User: How does a nanobody grip a site that mixes an exposed strand, aromatic rings and acidic side chains? My target is a BrnT family toxin from Synechococcales.

Target: MLPLLPFEFEWDDNKCQRTLQDRGFDFGFASQAFSDPEAFRERDTRLEHGEDRVRLYGQIQKKFVVVFYIERQGRLRIISTRRANSREIQAHRQRRTNASDA

Starting nanobody: QVQLVESGGGLVQAGGSLRLSCAASGFTVSDNNMHWYRQAPGKEREWVAAIYGDDGSTHYADSVKGRFTISRDNAKNTVYLQMNSLKPEDTAVYYCNVLARISRTRAAFYWGQGTQVTVSA

Predicted structure:
Amino acid sequence: MLPLLPFEFEWDDNKCQRTLQDRGFDFGFASQAFSDPEAFRERDTRLEHGEDRVRLYGQIQKKFVVVFYIERQGRLRIISTRRANSREIQAHRQRRTNASDA
Amino acid sequence: QVQLVESGGGLVQAGGSLRLSCAASGFTVSDNNMHWYRQAPGKEREWVAAIYGDDGSTHYADSVKGRFTISRDNAKNTVYLQMNSLKPEDTAVYYCNVLARISRTRAAFYWGQGTQVTVSA
């Protein structure tokens, strides 16, 4: 389920540029994963109090990405992103099959 | 400045057809992933269809697959939703949507005002 309007994304410029340099895509590209109607979100509530980190697994065209972000007052702050590994891609596909069956 | 304007909605009998348009400005439609959503009274907004910027591939929700077709005209910077074999449950306000970068460090979802589609039995 996509978040309802309006959602704005923000991020640190230096981290975004480093990600572009290191991985070939930036946080602007990665934000497109939020438009994946099959996107899956996991909350990470381990030991980091006062901060609800979320991990989004989403597909952007033919690419699968993981986006790490926090939610604040109607904005999403992207912390980091990377390509999904083969296990994560397989899990995403399994969730799509299970969602179709529901 | 990003702007989306939907049009083409109206009243139609079940089994009929309508074509919705989404005229875009402030960005290039073919460089972006474009979506249609709809919201029926008392329900949450639901995704309907997408056309992807890089390869032009199209995707549809199961409830409309085979009946609706998303397309675009890059020269007019416009996205279309051809809706055939309409059913009363297709009654909703239809919205065009893009997620667009607004600065070096920010992006946002943009929505049109919506266009009403009403399908009578």
């Amino acid at each position: 389920m996509l978040p309802l309007l309006p959602f704005e994304f923000e991020w640190d410029d230096n981290k975004c540029q480093r990600t572009l340099q290191d991985r070939g895509f930036d946080f602007g590209f990665a934000s497109q994963a939020f438009s994946d109607p099959e996107a899956f979100r996991e909350r990470d509530t381990r030991l980091e109090h006062g901060e609800d980190r979320v991990r989004l697994y989403g597909q952007i065209q033919k690419k699968f990405v993981v986006v790490f972000y926090i939610e604040r007052q109607g904005r999403l702050r992207i912390i980091s992103t990377r390509r999904a590994n083969s296990r994560e891609i397989q899990a995403h596909r399994q969730r799509r099959t299970n969602a179709s069956d529901a | 400045q990003v702007q989306l304007v939907e049009s083409g909605g109206g009243l139609v009998q079940a089994g009929g057809s309508l074509r919705l348009s989404c005229a875009a400005s402030g960005f290039t439609v073919s460089d972006n992933n474009m979506h249609w959503y709809r919201q029926a009274p008392g329900k949450e907004r639901e995704w309907v269809a997408a056309i992807y910027g890089d390869d032009g591939s199209t995707h549809y929700a199961d409830s409309v697959k085979g009946r609706f077709t998303i397309s675009r005209d890059n020269a007019k910077n416009t996205v279309y939703l051809q809706m055939n074999s309409l059913k009363p449950e297709d009654t909703a306000v239809y919205y065009c949507n893009v997620l667009a970068r607004i600065s070096r460090t920010r992006a946002a979802f943009y929505w049109g005002q919506g266009t009403q589609v009403t399908v009578s039995a």

Advisor: It has to cover nonpolar surface while giving polar groups partners. Here CDR3 pairs its backbone with target Phe7, Phe9 and Trp11, while CDR2 meets target Gln61. All structures and binding effects that follow are computed, not measured.

User: Binder Asn33 grazes target Gln32, Ile60 and Gln61; Leu99 rests against target Phe9, Ser31 and Gln32; Arg106 salt-bridges target Glu8. Asn33Gln/Leu99Lys/Arg106Trp: good idea or bad for binding?

Advisor: Bad; predicted binding drops sharply. No reliable pose emerges. Burying lysine or losing the salt bridge could be responsible.

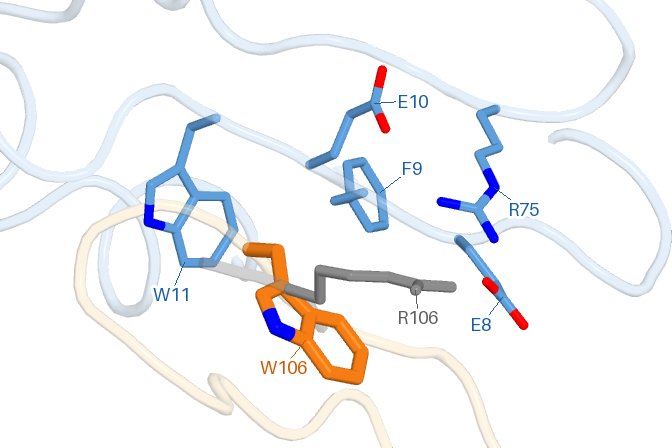
Arg106Trp is overlaid on the earlier pose near target Glu8 and Glu10, with the old side chain gray, the new orange and target residues blue. Each close-up shows one of several predicted models, with close polar atoms joined by dashes; the description keeps to bonds found in a majority of the models.

User: Thr105 and Ala107 pair backbones with target Trp11 and Phe9, respectively. Tell me whether Thr105Ser/Ala107Leu gains or loses affinity.

Advisor: It loses predicted affinity. Both pairings persist and leucine reaches target Gly28, but serine gives up target Asp13, and binder Phe109 leaves target Phe34. The loop may sit less snugly.

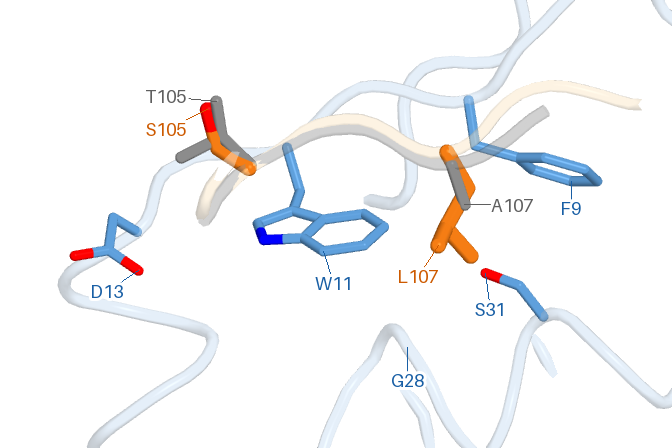
Thr105Ser/Ala107Leu is shown beside target Phe9, Trp11, Asp13 and Gly28.

User: Tyr52 touches target Gln61, and Ala108 target Glu8. Is Tyr52His/Ala108Trp worse at binding than the incumbent, still the starting design?

Advisor: Yes, far worse in the prediction. Its placement is uncertain, so crowding by tryptophan is only a guess.

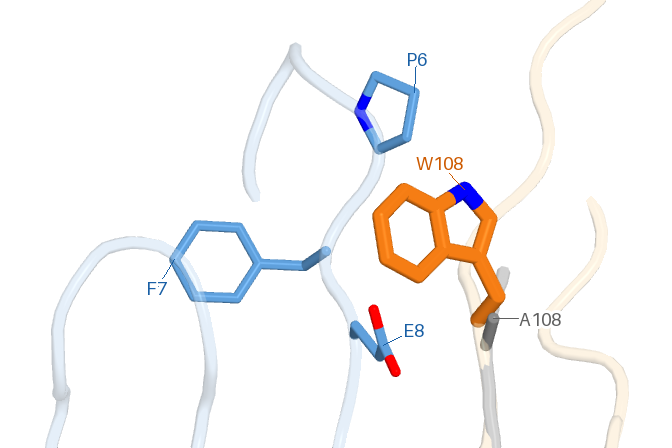
Ala108Trp is shown near target Pro6, Phe7 and Glu8.

User: Asp55 in CDR2 has no lasting target contact. Does binding survive Asp55Phe intact?

Advisor: Yes, modelled binding is about the same. Phenylalanine finds no steady partner either, which probably explains it. Aspartate stays.

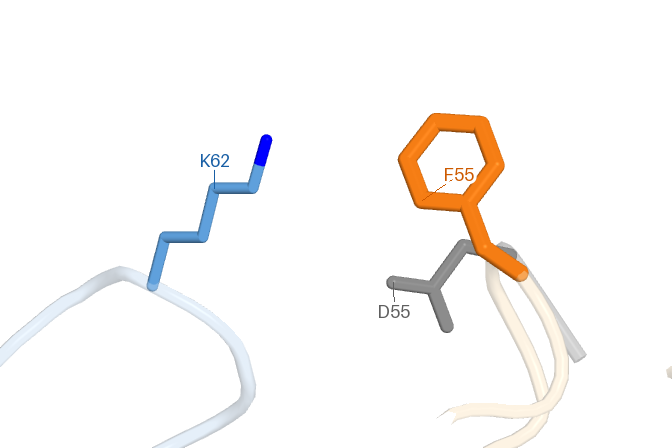
Asp55Phe is shown near target Lys62.

User: Binder Asn32 has no steady partner, while Leu99 lies against target Phe9, Ser31 and Gln32. Is binding impaired by Asn32Gln/Leu99Ile?

Advisor: Not at all; predicted binding is enhanced, making this the incumbent. The new glutamine brushes target Gln32, and isoleucine keeps leucine's contacts while adding target Phe34. Its branching may fit better, though neither edit is isolated.

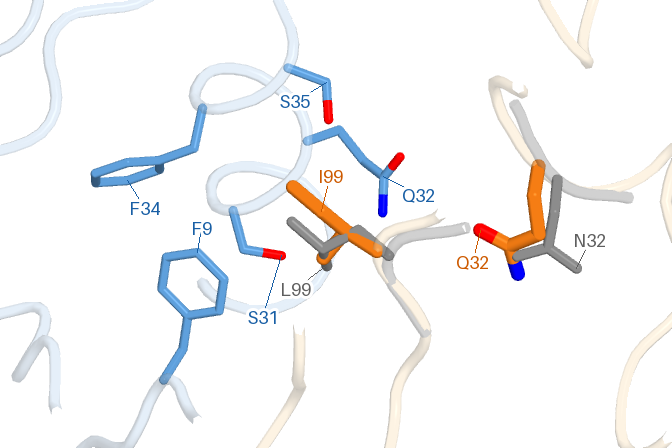
Asn32Gln/Leu99Ile is shown with target Phe9, Ser31, Gln32 and Phe34.

User: Ala107 sits against target Phe9 and Trp11, and Ala108 against target Glu8. Would Ala107Leu/Ala108Asn be a gain or a loss?

Advisor: A large predicted loss. No dependable pose remains; larger side chains may disrupt the strand pairing.

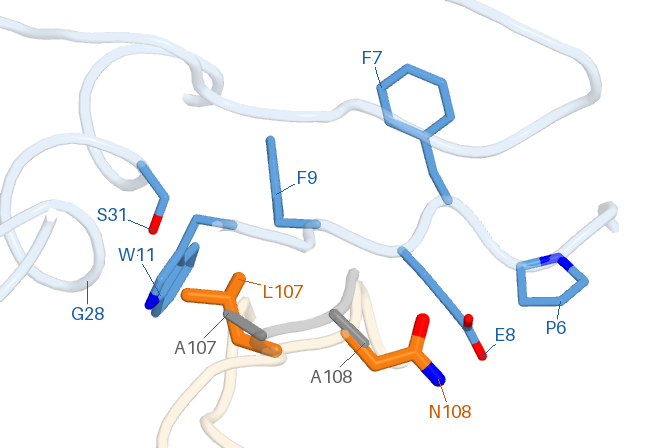
Ala107Leu/Ala108Asn is shown with target Glu8, Phe9 and Trp11.

User: Arg106 salt-bridges target Glu8 and touches target Glu10. Is Arg106Tyr a good idea or a bad one?

Advisor: Bad; computed binding drops. Tyrosine touches and hydrogen-bonds target Glu8, while binder Ala108 loses that contact. A neutral ring apparently cannot replace a positive charge beside two glutamates.

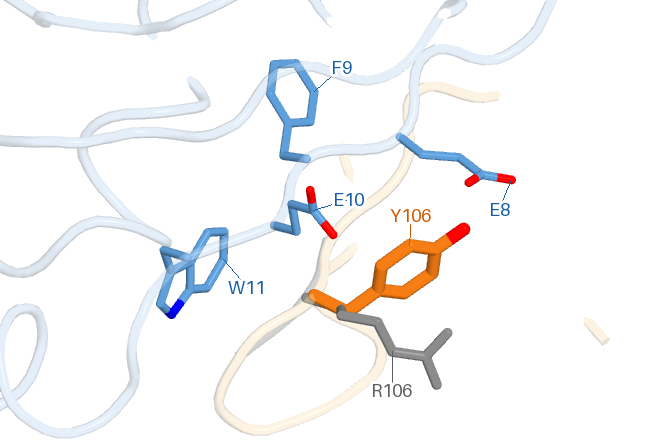
Arg106Tyr is shown beside target Glu8 and Glu10.

User: Val29 and Met34 in CDR1 and Thr58 in CDR2 lack steady target contacts. Tell me whether Val29Ile/Met34Val/Thr58Ile gains or loses affinity.

Advisor: It gains predicted affinity, and all three edits carry forward. None makes steady contact, but binder Asn33 gains a hydrogen bond to target Gln32, while Ile99 loses target Phe34. The loops may settle differently; the contacts single out no edit.

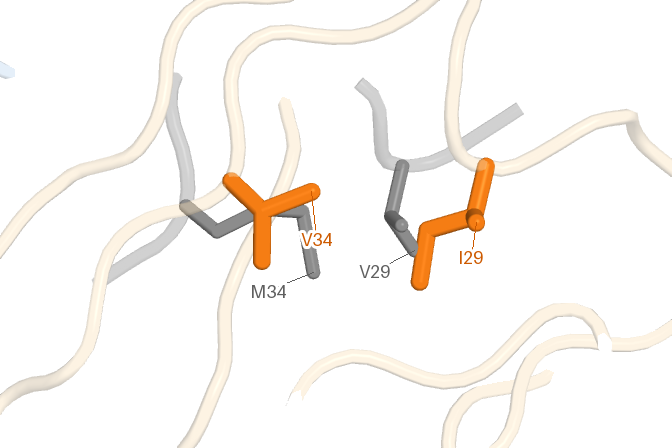
Val29Ile/Met34Val is shown with no target residue close enough to draw.

User: Tyr52 touches target Ile60 and Gln61, Arg101 salt-bridges target Asp26, and Ala108 touches target Glu8. Is Tyr52Phe/Arg101Lys/Ala108Leu worse than the incumbent?

Advisor: Yes, predicted binding is much worse. Phenylalanine retains only target Gln61, lysine has no stable partner, and leucine still meets target Glu8. Binder Asn33 and Tyr110 gain packing against target Gln32 and Pro6, respectively. The interface may have shifted, but the cause is unresolved.

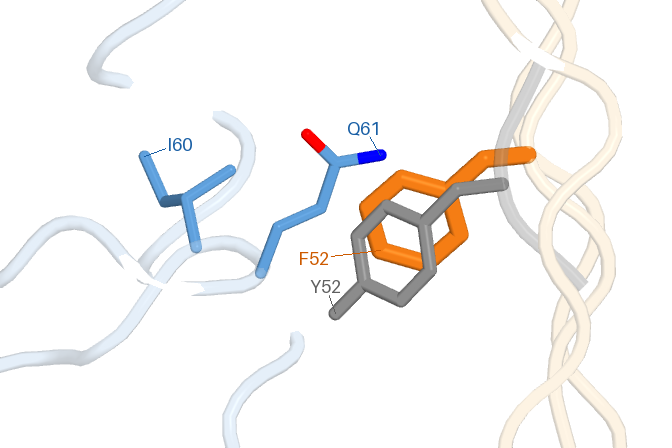
Tyr52Phe is shown beside target Ile60 and Gln61.

User: Phe109 nestles against target Phe7, Phe9 and Phe34. Does binding survive Phe109Val intact?

Advisor: Yes, and it is predicted to improve, so valine joins the incumbent. It keeps the backbone bond to target Phe7 and touches target Leu5, Pro6, Phe7 and Phe9. Binder Trp111 also reaches target Leu5, though Ala108 leaves target Glu8. The smaller side chain probably lets the target's N-terminal segment approach.

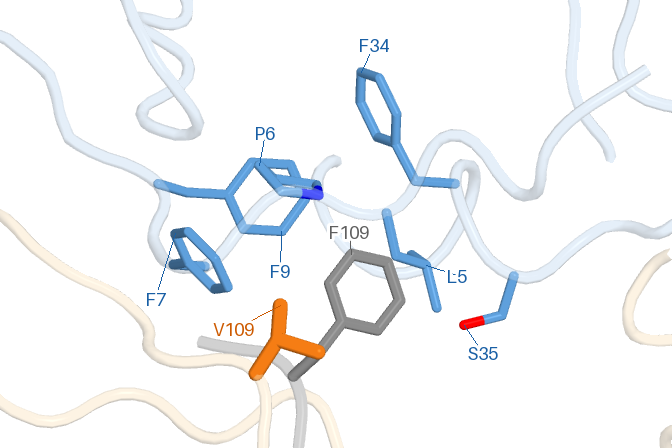
Phe109Val is shown among target Leu5, Pro6, Phe7, Phe9 and Phe34.

User: Arg104 salt-bridges target Asp13, and Thr105 touches target Trp11 and Asp13. Is binding impaired by Arg104Ala/Thr105Val?

Advisor: No, it's preserved in the prediction, and the incumbent stays. Both backbone bonds to target Trp11 remain. The salt bridge disappears, as does a hydrogen bond from binder Ser57 to target Gln61, suggesting neither is essential.

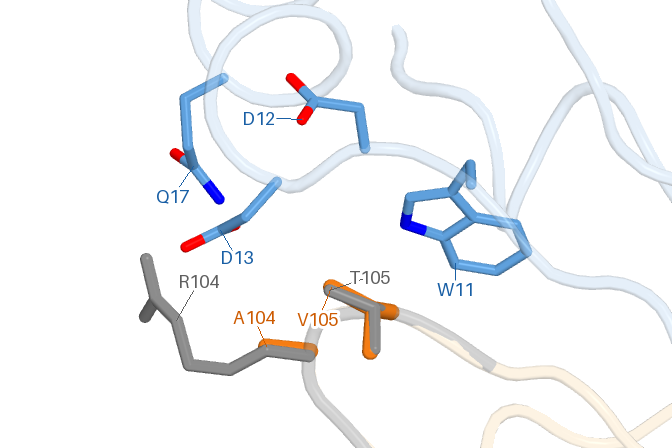
Arg104Ala/Thr105Val is shown near target Trp11 and Asp13.

User: Tyr52 leans on target Gln61, and Ala107 on target Phe9 and Trp11. Would Tyr52Leu/Ala107Lys be a gain or a loss?

Advisor: A large computed loss. The pose changes: leucine only skims target Gln17, while lysine salt-bridges target Asp13 and stops packing against target Phe9. The new charge pair seemingly cannot compensate for the altered fit.

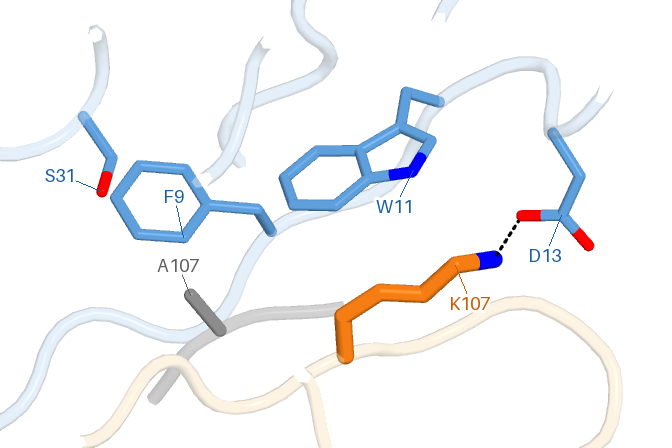
Ala107Lys is shown with target Phe9, Trp11 and Asp13.

User: Arg101 pairs with target Asp26. Arg101Lys alone: good idea or bad?

Advisor: Neither, really; predicted binding holds steady, and arginine stays. Lysine keeps the salt bridge and touches target Trp11 and Gly28. Its earlier loss of contact therefore probably depended on the surrounding sequence.

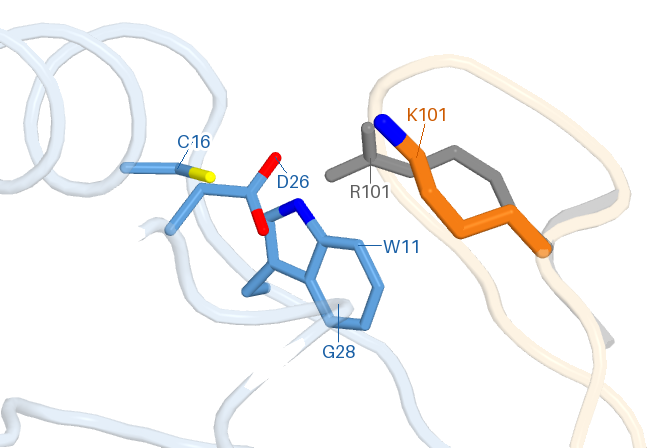
Arg101Lys is shown with target Trp11, Asp26 and Gly28.

User: Arg104 pairs with target Asp13. Tell me whether Arg104Tyr gains or loses affinity.

Advisor: Neither; expected affinity is essentially unchanged, and the incumbent stands. The backbone bond to target Trp11 survives, while the salt bridge and binder Ser57's bond to target Gln61 go. This position seems to work mainly through its backbone.

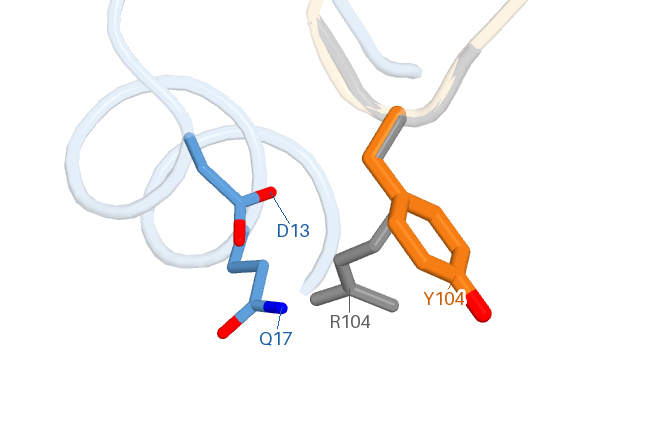
Arg104Tyr is shown near target Asp13 and Gln17.

User: Tyr52 touches target Gln61, Asp54 hydrogen-bonds it, and Asn97 grazes target Leu5 and Ser35. Is Tyr52Ser/Asp54Tyr/Asn97Gln worse than the incumbent?

Advisor: Yes, far worse as modelled. Glutamine touches target Leu5 and hydrogen-bonds target Ser35. However, the new serine scarcely reaches target Gln61, and although the new tyrosine touches it, binder positions 54, 55 and 57 all lose their hydrogen bonds to it. Dismantling that network likely outweighs the additions.

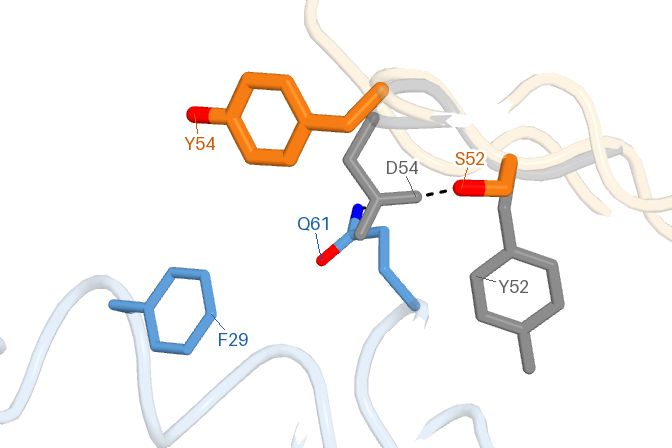
Tyr52Ser/Asp54Tyr is shown near target Phe29 and Gln61, with the old binder overlaid on the new pose.

User: Ser57 hydrogen-bonds target Gln61, while Ile102 brushes target Glu8 and Arg106 salt-bridges it. Does binding survive Ser57Val/Ile102Leu/Arg106Leu intact?

Advisor: No, predicted binding weakens greatly. Val57 and Leu102 lack steady contacts, Asp54 loses its bond to target Gln61, and Leu106 lies uncharged against target Glu8 and Glu10. Polar losses in both loops plausibly contribute.

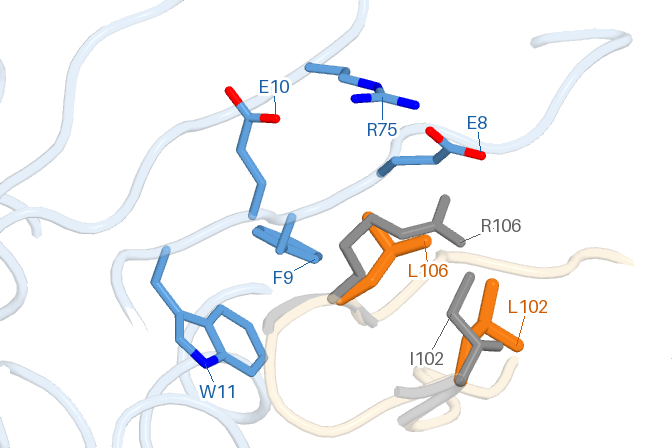
Ile102Leu/Arg106Leu is shown near target Glu8, Glu10 and Arg75.

User: Which design is best overall?

Advisor: The one carrying Val29Ile/Asn32Gln/Met34Val/Thr58Ile/Leu99Ile/Phe109Val. It is predicted to bind far better than the start, with a confidently modelled interface.

Final nanobody: QVQLVESGGGLVQAGGSLRLSCAASGFTISDQNVHWYRQAPGKEREWVAAIYGDDGSIHYADSVKGRFTISRDNAKNTVYLQMNSLKPEDTAVYYCNVIARISRTRAAVYWGQGTQVTVSA

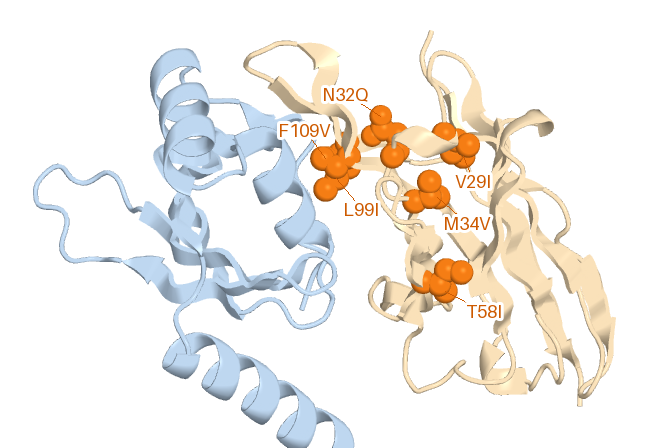
The final complex shows the target pale blue, the binder pale orange and side chains differing from the start as orange spheres.

User: What does this target want from a binder?

Advisor: The predictions favor a CDR3 whose positions 105, 107 and 109 pair backbones with target Trp11, Phe9 and Phe7. Beside those rings, they prefer valine to phenylalanine at 109, and apparently a branched nonpolar residue at 99. Arginine suits 106, facing target Glu8; either arginine or lysine serves at 101, facing target Asp26; and 104 tolerates losing its charge.

Less certainly, because those edits came in combinations, the predictions favor alanines at binder 107 and 108, and Tyr52 with hydrogen-bonding neighbours around target Gln61. They argue against adding bulk at those alanines, burying charge at 99, neutralizing 106 or stripping several CDR2 hydrogen bonds at once.